Biochemist: The target is a cytochrome c oxidase subunit from Pancrustacea: MSAYKLETAPFDPRFPNQNVTRYCYQSYIDFHRCQKKRGEDFAPCNYFQKVYKSMCPNAWVEKWDEQRDNGTFPGRI

The starting nanobody, numbered sequentially, is: QLQLVETGGGLVKPGGSLRLSCVVSGFSLEDNMMAWVRQAPGKELEWVSTIASFIDSEYYEDSVRGRFTISTDNAKNTLYLQMSSLKPEDTAVYYCARILYDSTTDGGYNDPWGQGTQVTVSS

This is the structural model for those sequences.
């Protein structure tokens, strides 16, 4: 087993329907926290972006982006 | 050269506790995402927990949430898994791994595996 690649979600609970909402939201938060703390050029942040873009409905992301722009986003960033 | 060494496994009764350690060389834990995975006899690898210490974020598979705690000691370049309230279904070989990514992949485990450490939960 010198190489093993996850075949499902990036954090790979292997059960994509289980807690999808939690992982979607957490990954969205963690992307923005990562960029704030380490900068836009810190490559590991991109992992969280891939996760939330793959797991989150577009409508949720658009709403959260608007909330962050308006200062009403409920999550801690 | 890259090396991952898991220790701390053993035989424990249900309800017991163990602390697994993963000593890492070849890269810094504080700049990388790390995971614990496990493999029970005859089963596929199962993701257990992930830590991104660079943003103080931890993730857990649902069956271990509340029982397991992932952490790092960046000065020792060591990853830990504190396991409590152990159950027979936690019996497996446990491995630590770096989660790799780039703009062309969905992430994965591409580094050589360590030997793993056996955890056996049995009456």
């Amino acid at each position: 087993m010198s190489a093993y690649k996850l075949e499902t979600a990036p954090f790979d609970p292997r059960f994509p329907n289980q807690n999808v909402t939690r992982y979607c939201y957490q990954s969205y938060i963690d992307f923005h926290r990562c960029q704030k703390k380490r900068g836009e050029d810190f490559a590991p942040c991109n992992y969280f972006q891939k996760v939330y873009k793959s797991m989150c409905p577009n409508a949720w992301v658009e709403k959260w982006d608007e909330q962050r722009d308006n200062g009403t986003f409920p999550g801690r960033i | 050269q890259l090396q991952l060494v898991e220790t701390g496994g053993g035989l424990v009764k249900p309800g017991g506790s163990l602390r697994l350690s993963c000593v890492v060389s070849g890269f810094s834990l504080e700049d990388n995402m790390m995971a614990w995975v496990r493999q029970a006899p005859g089963k596929e690898l199962e993701w257990v927990s992930t830590i991104a210490s660079f943003i103080d974020s931890e993730y857990y598979e649902d069956s271990v949430r509340g029982r397991f705690t992932i952490s790092t000691d960046n000065a020792k370049n060591t990853l830990y898994l504190q396991m409590s309230s152990l159950k027979p279904e936690d019996t497996a070989v446990y491995y630590c791994a770096r989660i790799l990514y780039d703009s062309t992949t969905d992430g994965g485990y591409n580094d050589p595996w360590g030997q793993g450490t056996q955890v056996t939960v049995s009456s």

Structural biologist: Every structure and binding outcome here is computed rather than measured.

Biochemist: Binder Phe54 in CDR2 rests against target Cys34, Phe42, Pro44 and Phe48, and Tyr101 in CDR3 against target Ala43, Pro44 and Tyr47. Would asparagine in place of Phe54 and phenylalanine in place of Tyr101 give a better predicted binder?

Structural biologist: No, a worse one. No reliable complex emerges. Polar asparagine may suit that hydrophobic patch poorly, though either substitution could be responsible.

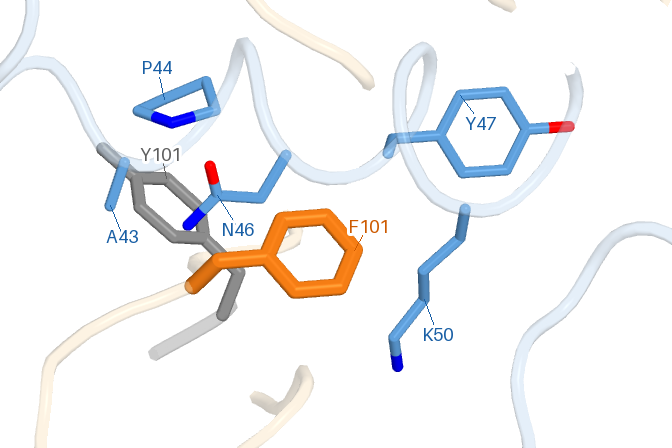
Phenylalanine (orange) in place of Tyr101 (gray), with target Ala43, Pro44 and Tyr47 (blue). Each close-up shows one of several predicted models, with close polar atoms joined by dashes; the description keeps to bonds found in a majority of the models.

Biochemist: Asp31 in CDR1 forms a salt bridge with target Arg38, and CDR3's Ser103 a backbone hydrogen bond to target Lys50. Does asparagine in place of Asp31, with threonine in place of Ser103, hurt predicted binding?

Structural biologist: No, it is essentially unchanged. The binder shifts and both new residues only graze the target, suggesting neither bond is essential.

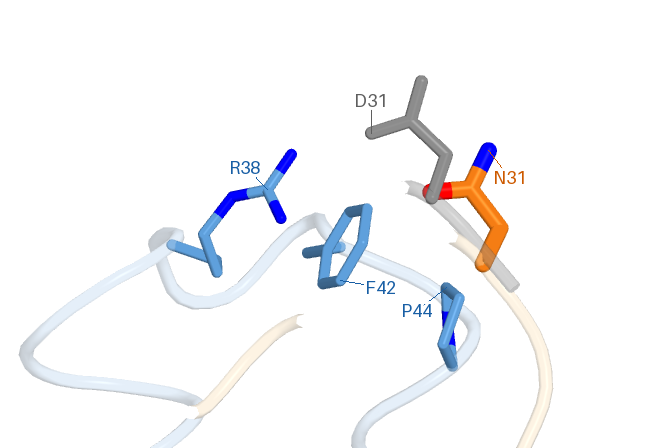
Asparagine in place of Asp31, with target Arg38, Phe42 and Pro44.

Biochemist: Gly108 in CDR3 just brushes target Lys5 and Leu6. With lysine in place of Gly108 and leucine in place of Phe54, is affinity lost or gained?

Structural biologist: Predicted affinity is lost. The binder's placement is too uncertain for contacts to explain why.

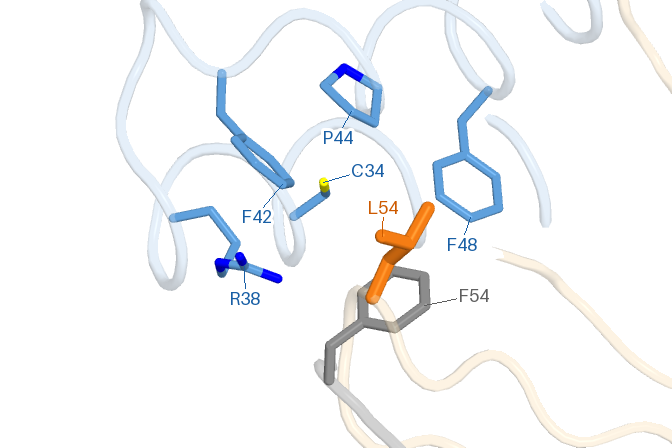
Leucine in place of Phe54, with target Cys34, Phe42 and Phe48.

Biochemist: Met33 in CDR1 lies against target Tyr47 and Phe48, while CDR3's Thr105 grazes target Lys5 and Lys50. True or false: tryptophan in place of Met33 and aspartate in place of Thr105 leave predicted binding about equal?

Structural biologist: False; it is worse, with no dependable binding arrangement. Tryptophan may be too bulky, but its effect is not isolated.

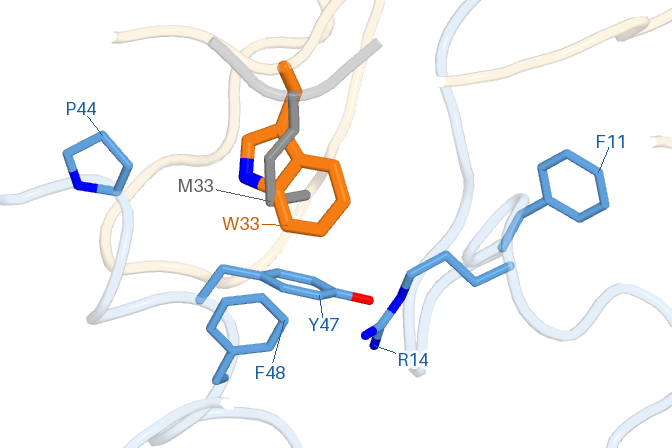
Tryptophan in place of Met33, with target Pro44, Tyr47 and Phe48.

Biochemist: Asp106 in CDR3 hardly reaches target Lys5 and Lys50. Does tyrosine in place of Asp106 do anything?

Structural biologist: Not really, it is predicted to be neutral. Tyrosine leans on target Lys50 and the binder shifts, adding contacts with target Pro13, Arg14 and Pro16 without evident benefit.

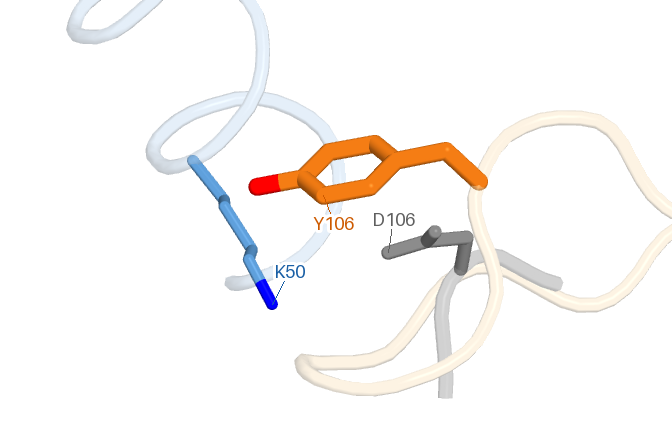
Tyrosine in place of Asp106, with target Lys50.

Biochemist: Ile99 in CDR3 contacts target Tyr47. Will threonine in place of Ile99 and proline in place of Gly108 let the binder engage more strongly?

Structural biologist: No, about as strongly, by prediction. In a shifted pose, Thr99 has no lasting contact, while Pro108 meets target Phe11, Asp12, Pro13 and Tyr47. Loss and gain may cancel.

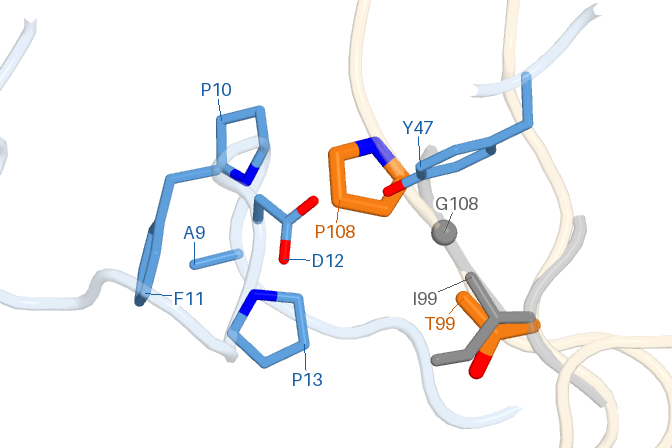
Proline in place of Gly108 and threonine in place of Ile99, with target Phe11 and Tyr47, the old binder overlaid on the new pose.

Biochemist: Would aspartate in place of Gly108 alone give a better binder?

Structural biologist: No, an equivalent one is predicted. The binder moves, but aspartate finds no steady partner. The starting sequence remains the best design so far.

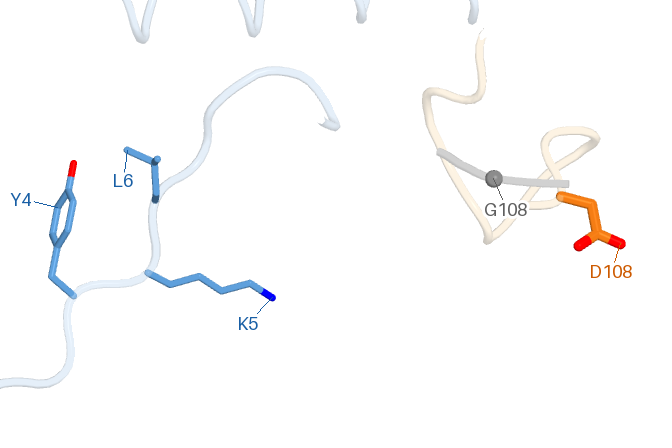
Aspartate in place of Gly108, with target Tyr4, Lys5 and Leu6.

Biochemist: Asn110 in CDR3 skims target Ser2, Ala3 and Tyr4. Does tyrosine in place of Asn110, with isoleucine in place of Gly108, hurt predicted binding?

Structural biologist: No, it helps, and both are kept. Ile108 and Tyr110 form backbone-to-backbone hydrogen bonds with target Leu6 and Tyr4, respectively. Ile108 also nestles among target Leu6, Ala9, Tyr47 and Lys50, and Tyr110 against target Tyr4 and Leu6. Together they probably secure the target's N-terminal loop through strand-like pairing and buried nonpolar surface.

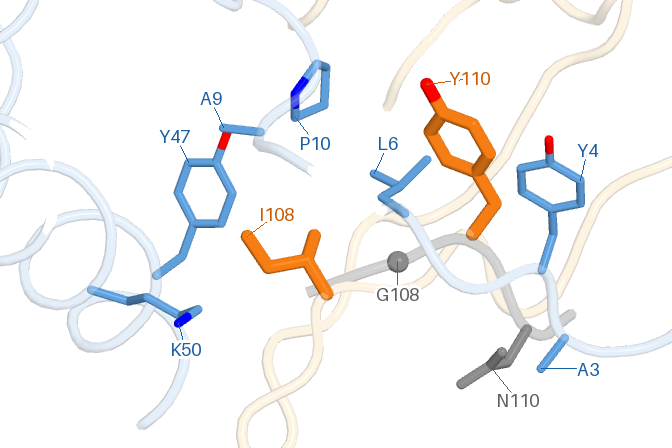
Isoleucine in place of Gly108 and tyrosine in place of Asn110, with target Tyr4, Leu6 and Tyr47.

Biochemist: Phe54 still occupies its hydrophobic patch, and CDR3's Asp111 touches target Ala3. Do aspartate in place of Phe54 and tyrosine in place of Asp111 lose or gain affinity against the best design so far?

Structural biologist: The variant loses predicted affinity. Tyr111 keeps the same partner, while Asp54 makes a salt bridge with target Arg38 and a backbone hydrogen bond to Lys37. These apparently cannot repay the lost aromatic packing.

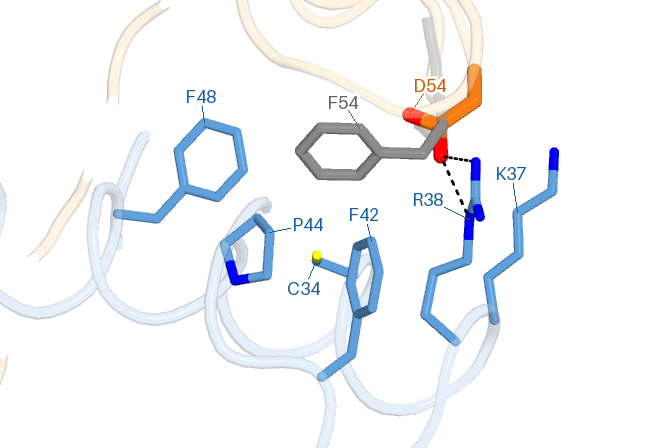
Aspartate in place of Phe54, with target Lys37, Arg38 and Phe42.

Biochemist: Asp31 pairs with target Arg38 and touches Phe42. True or false: tryptophan in place of Asp31 and tyrosine in place of Phe54 leave binding about equal?

Structural biologist: False; the variant is predicted to bind worse. Trp31 trades the salt bridge for packing against that arginine, and Tyr54 keeps phenylalanine's partners. The lost charge or a hydroxyl in nonpolar surroundings could be the cost.

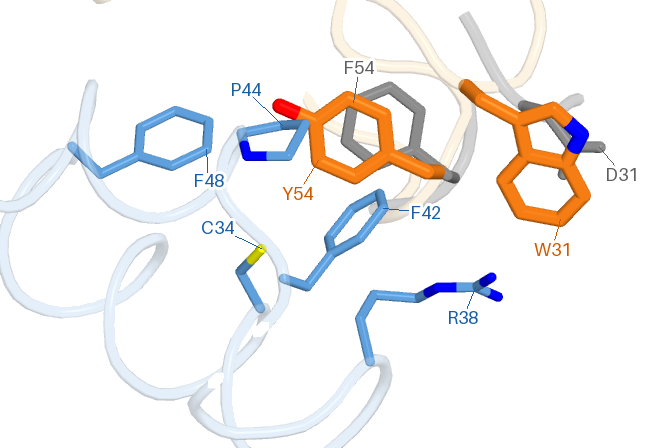
Tyrosine in place of Phe54 and tryptophan in place of Asp31, with target Arg38, Phe42 and Phe48.

Biochemist: In CDR2, Thr50 has no consistent contact and Asp56 forms a salt bridge with target Lys37. Will tyrosine in place of Thr50 and methionine in place of Asp56 strengthen engagement?

Structural biologist: No, it is modelled as about equally strong, and neither is kept. Tyr50 reaches target Tyr47 and Phe48, perhaps offsetting the loss of that bridge and of binder Tyr59's hydrogen bond to target Asp30.

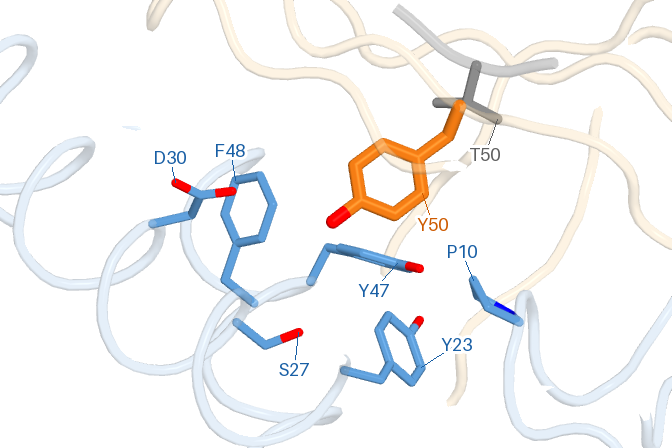
Tyrosine in place of Thr50, with target Tyr47 and Phe48.

Biochemist: Gly107 in CDR3 grazes target Lys5, while Ile108 holds target Leu6, Ala9, Tyr47 and Lys50. Do glutamate in place of Gly107 and valine in place of Ile108 do anything?

Structural biologist: Yes, they strengthen predicted binding, and both carry forward. Glu107 forms a salt bridge with target Lys5, and Val108 keeps the backbone bond and every partner except Ala9. The charge pair plausibly helps, though the two effects cannot be separated.

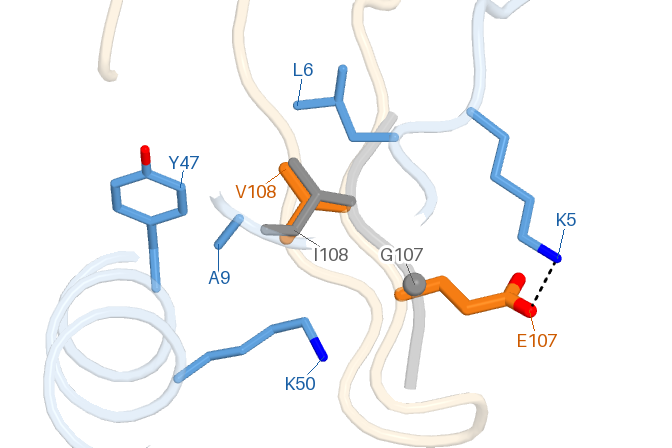
Valine in place of Ile108 and glutamate in place of Gly107, with target Lys5, Leu6 and Tyr47.

Biochemist: Glu30 in CDR1 lightly touches target Arg38, Asp31's salt-bridge partner. Would tryptophan in place of Glu30 and tyrosine in place of Asp31 give a better binder?

Structural biologist: No, a far worse one is predicted. Trp30 lies against target Arg38 and Tyr31 against target Phe42, but the bridge is gone. Two bulky rings probably suit this positively charged spot less than two acids.

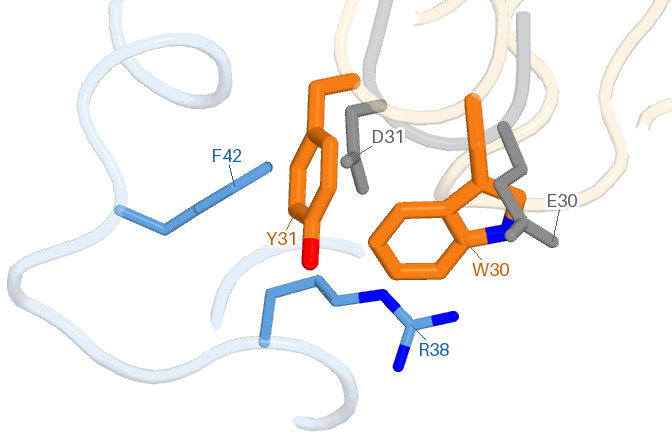
Tyrosine in place of Asp31 and tryptophan in place of Glu30, with target Arg38 and Phe42.

Biochemist: Ser57 in CDR2 hydrogen-bonds to target Gln26 and Asp30, and CDR3's Tyr109 rests on target Tyr4 and Lys5. Does histidine in place of Ser57, with leucine in place of Tyr109, hurt predicted binding?

Structural biologist: Yes, severely. His57 still bonds to target Asp30, but both it and binder Glu58 lose hydrogen bonds to target Gln26. Leu109 retains only target Lys5. Crowding at the helix or thinner loop packing may be responsible.

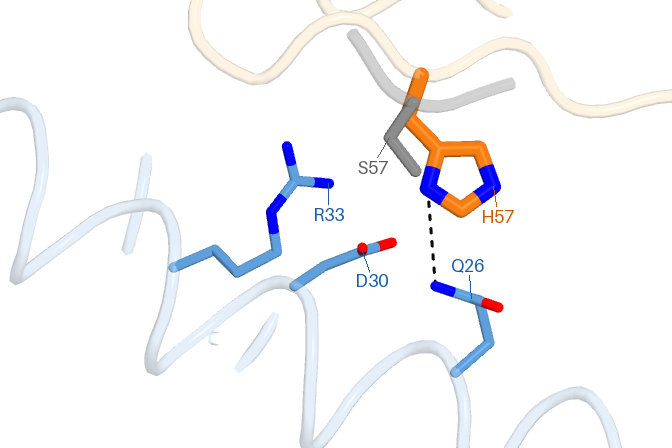
Histidine in place of Ser57, with target Gln26, Asp30 and Arg33.

Biochemist: Val108 contacts target Leu6, Tyr47 and Lys50, and Phe54 its usual patch. With tyrosine in place of Val108 and methionine in place of Phe54, is affinity lost or gained?

Structural biologist: Predicted affinity falls sharply. Tyr108 adds hydrogen bonds to the target backbone at Asn46 and Tyr47, but Met54 packs against only target Phe42. Uncovering the patch may outweigh those bonds, or tyrosine may be too large.

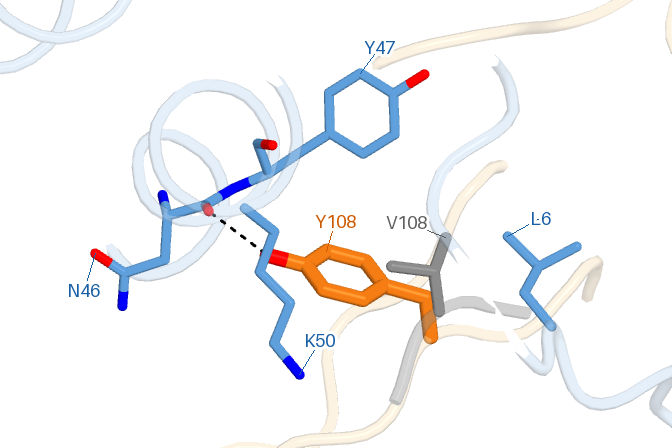
Tyrosine in place of Val108, with target Leu6, Asn46, Tyr47 and Lys50.

Biochemist: Met33 still touches target Tyr47 and Phe48. True or false: isoleucine in place of Met33 leaves binding about equal?

Structural biologist: False; the variant is predicted to bind better and is kept. Ile33 retains both partners and adds target Pro44, which binder Phe54 releases. A branched, less flexible side chain probably fits this hydrophobic surface more snugly.

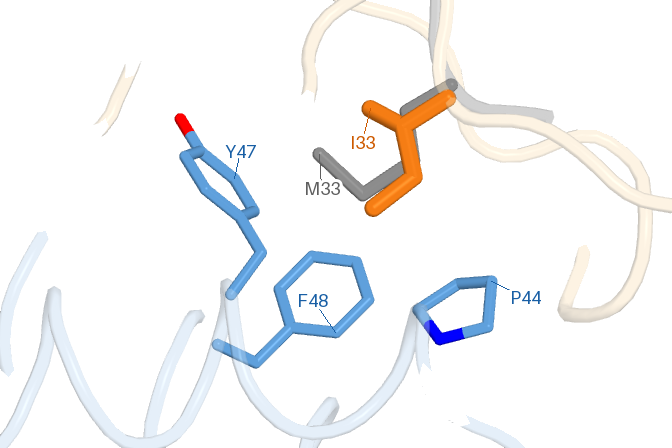
Isoleucine in place of Met33, with target Pro44, Tyr47 and Phe48.

Biochemist: Which design is best overall?

Structural biologist: The one carrying Ile33, Glu107, Val108 and Tyr110, predicted to bind far better than the start: QLQLVETGGGLVKPGGSLRLSCVVSGFSLEDNIMAWVRQAPGKELEWVSTIASFIDSEYYEDSVRGRFTISTDNAKNTLYLQMSSLKPEDTAVYYCARILYDSTTDEVYYDPWGQGTQVTVSS

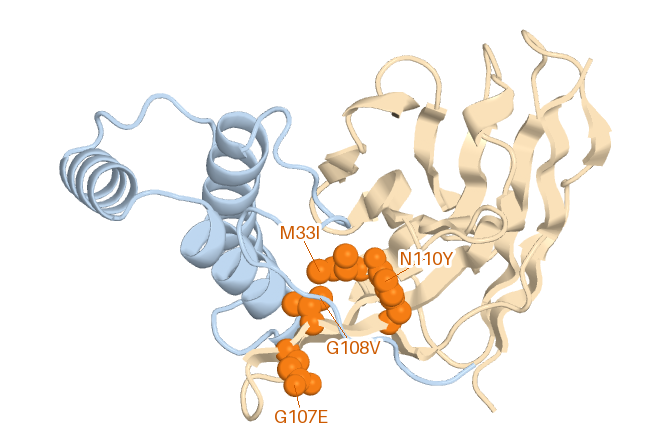
The final complex, target pale blue and binder pale orange, with side chains that differ from the start as orange spheres.

Biochemist: So what does this target want from a binder?

Structural biologist: The predictions favor isoleucine at binder position 33 and phenylalanine at 54, covering the hydrophobic surface around target Phe48. Along the target's N-terminal loop, they favor an acid at 107, a small branched hydrophobe at 108 and an aromatic at 110, with the backbones paired. They also favor keeping binder Ser57 beside target Gln26 and Asp30, Tyr109 on the loop, and acids near target Arg38, although asparagine at 31 is tolerated.

They argue against replacing Phe54, since every such variant fares worse, and against large rings at 30, 31 or 33. Most of this rests on paired substitutions, so individual roles are inferred. Extra contacts alone do not ensure better predicted binding.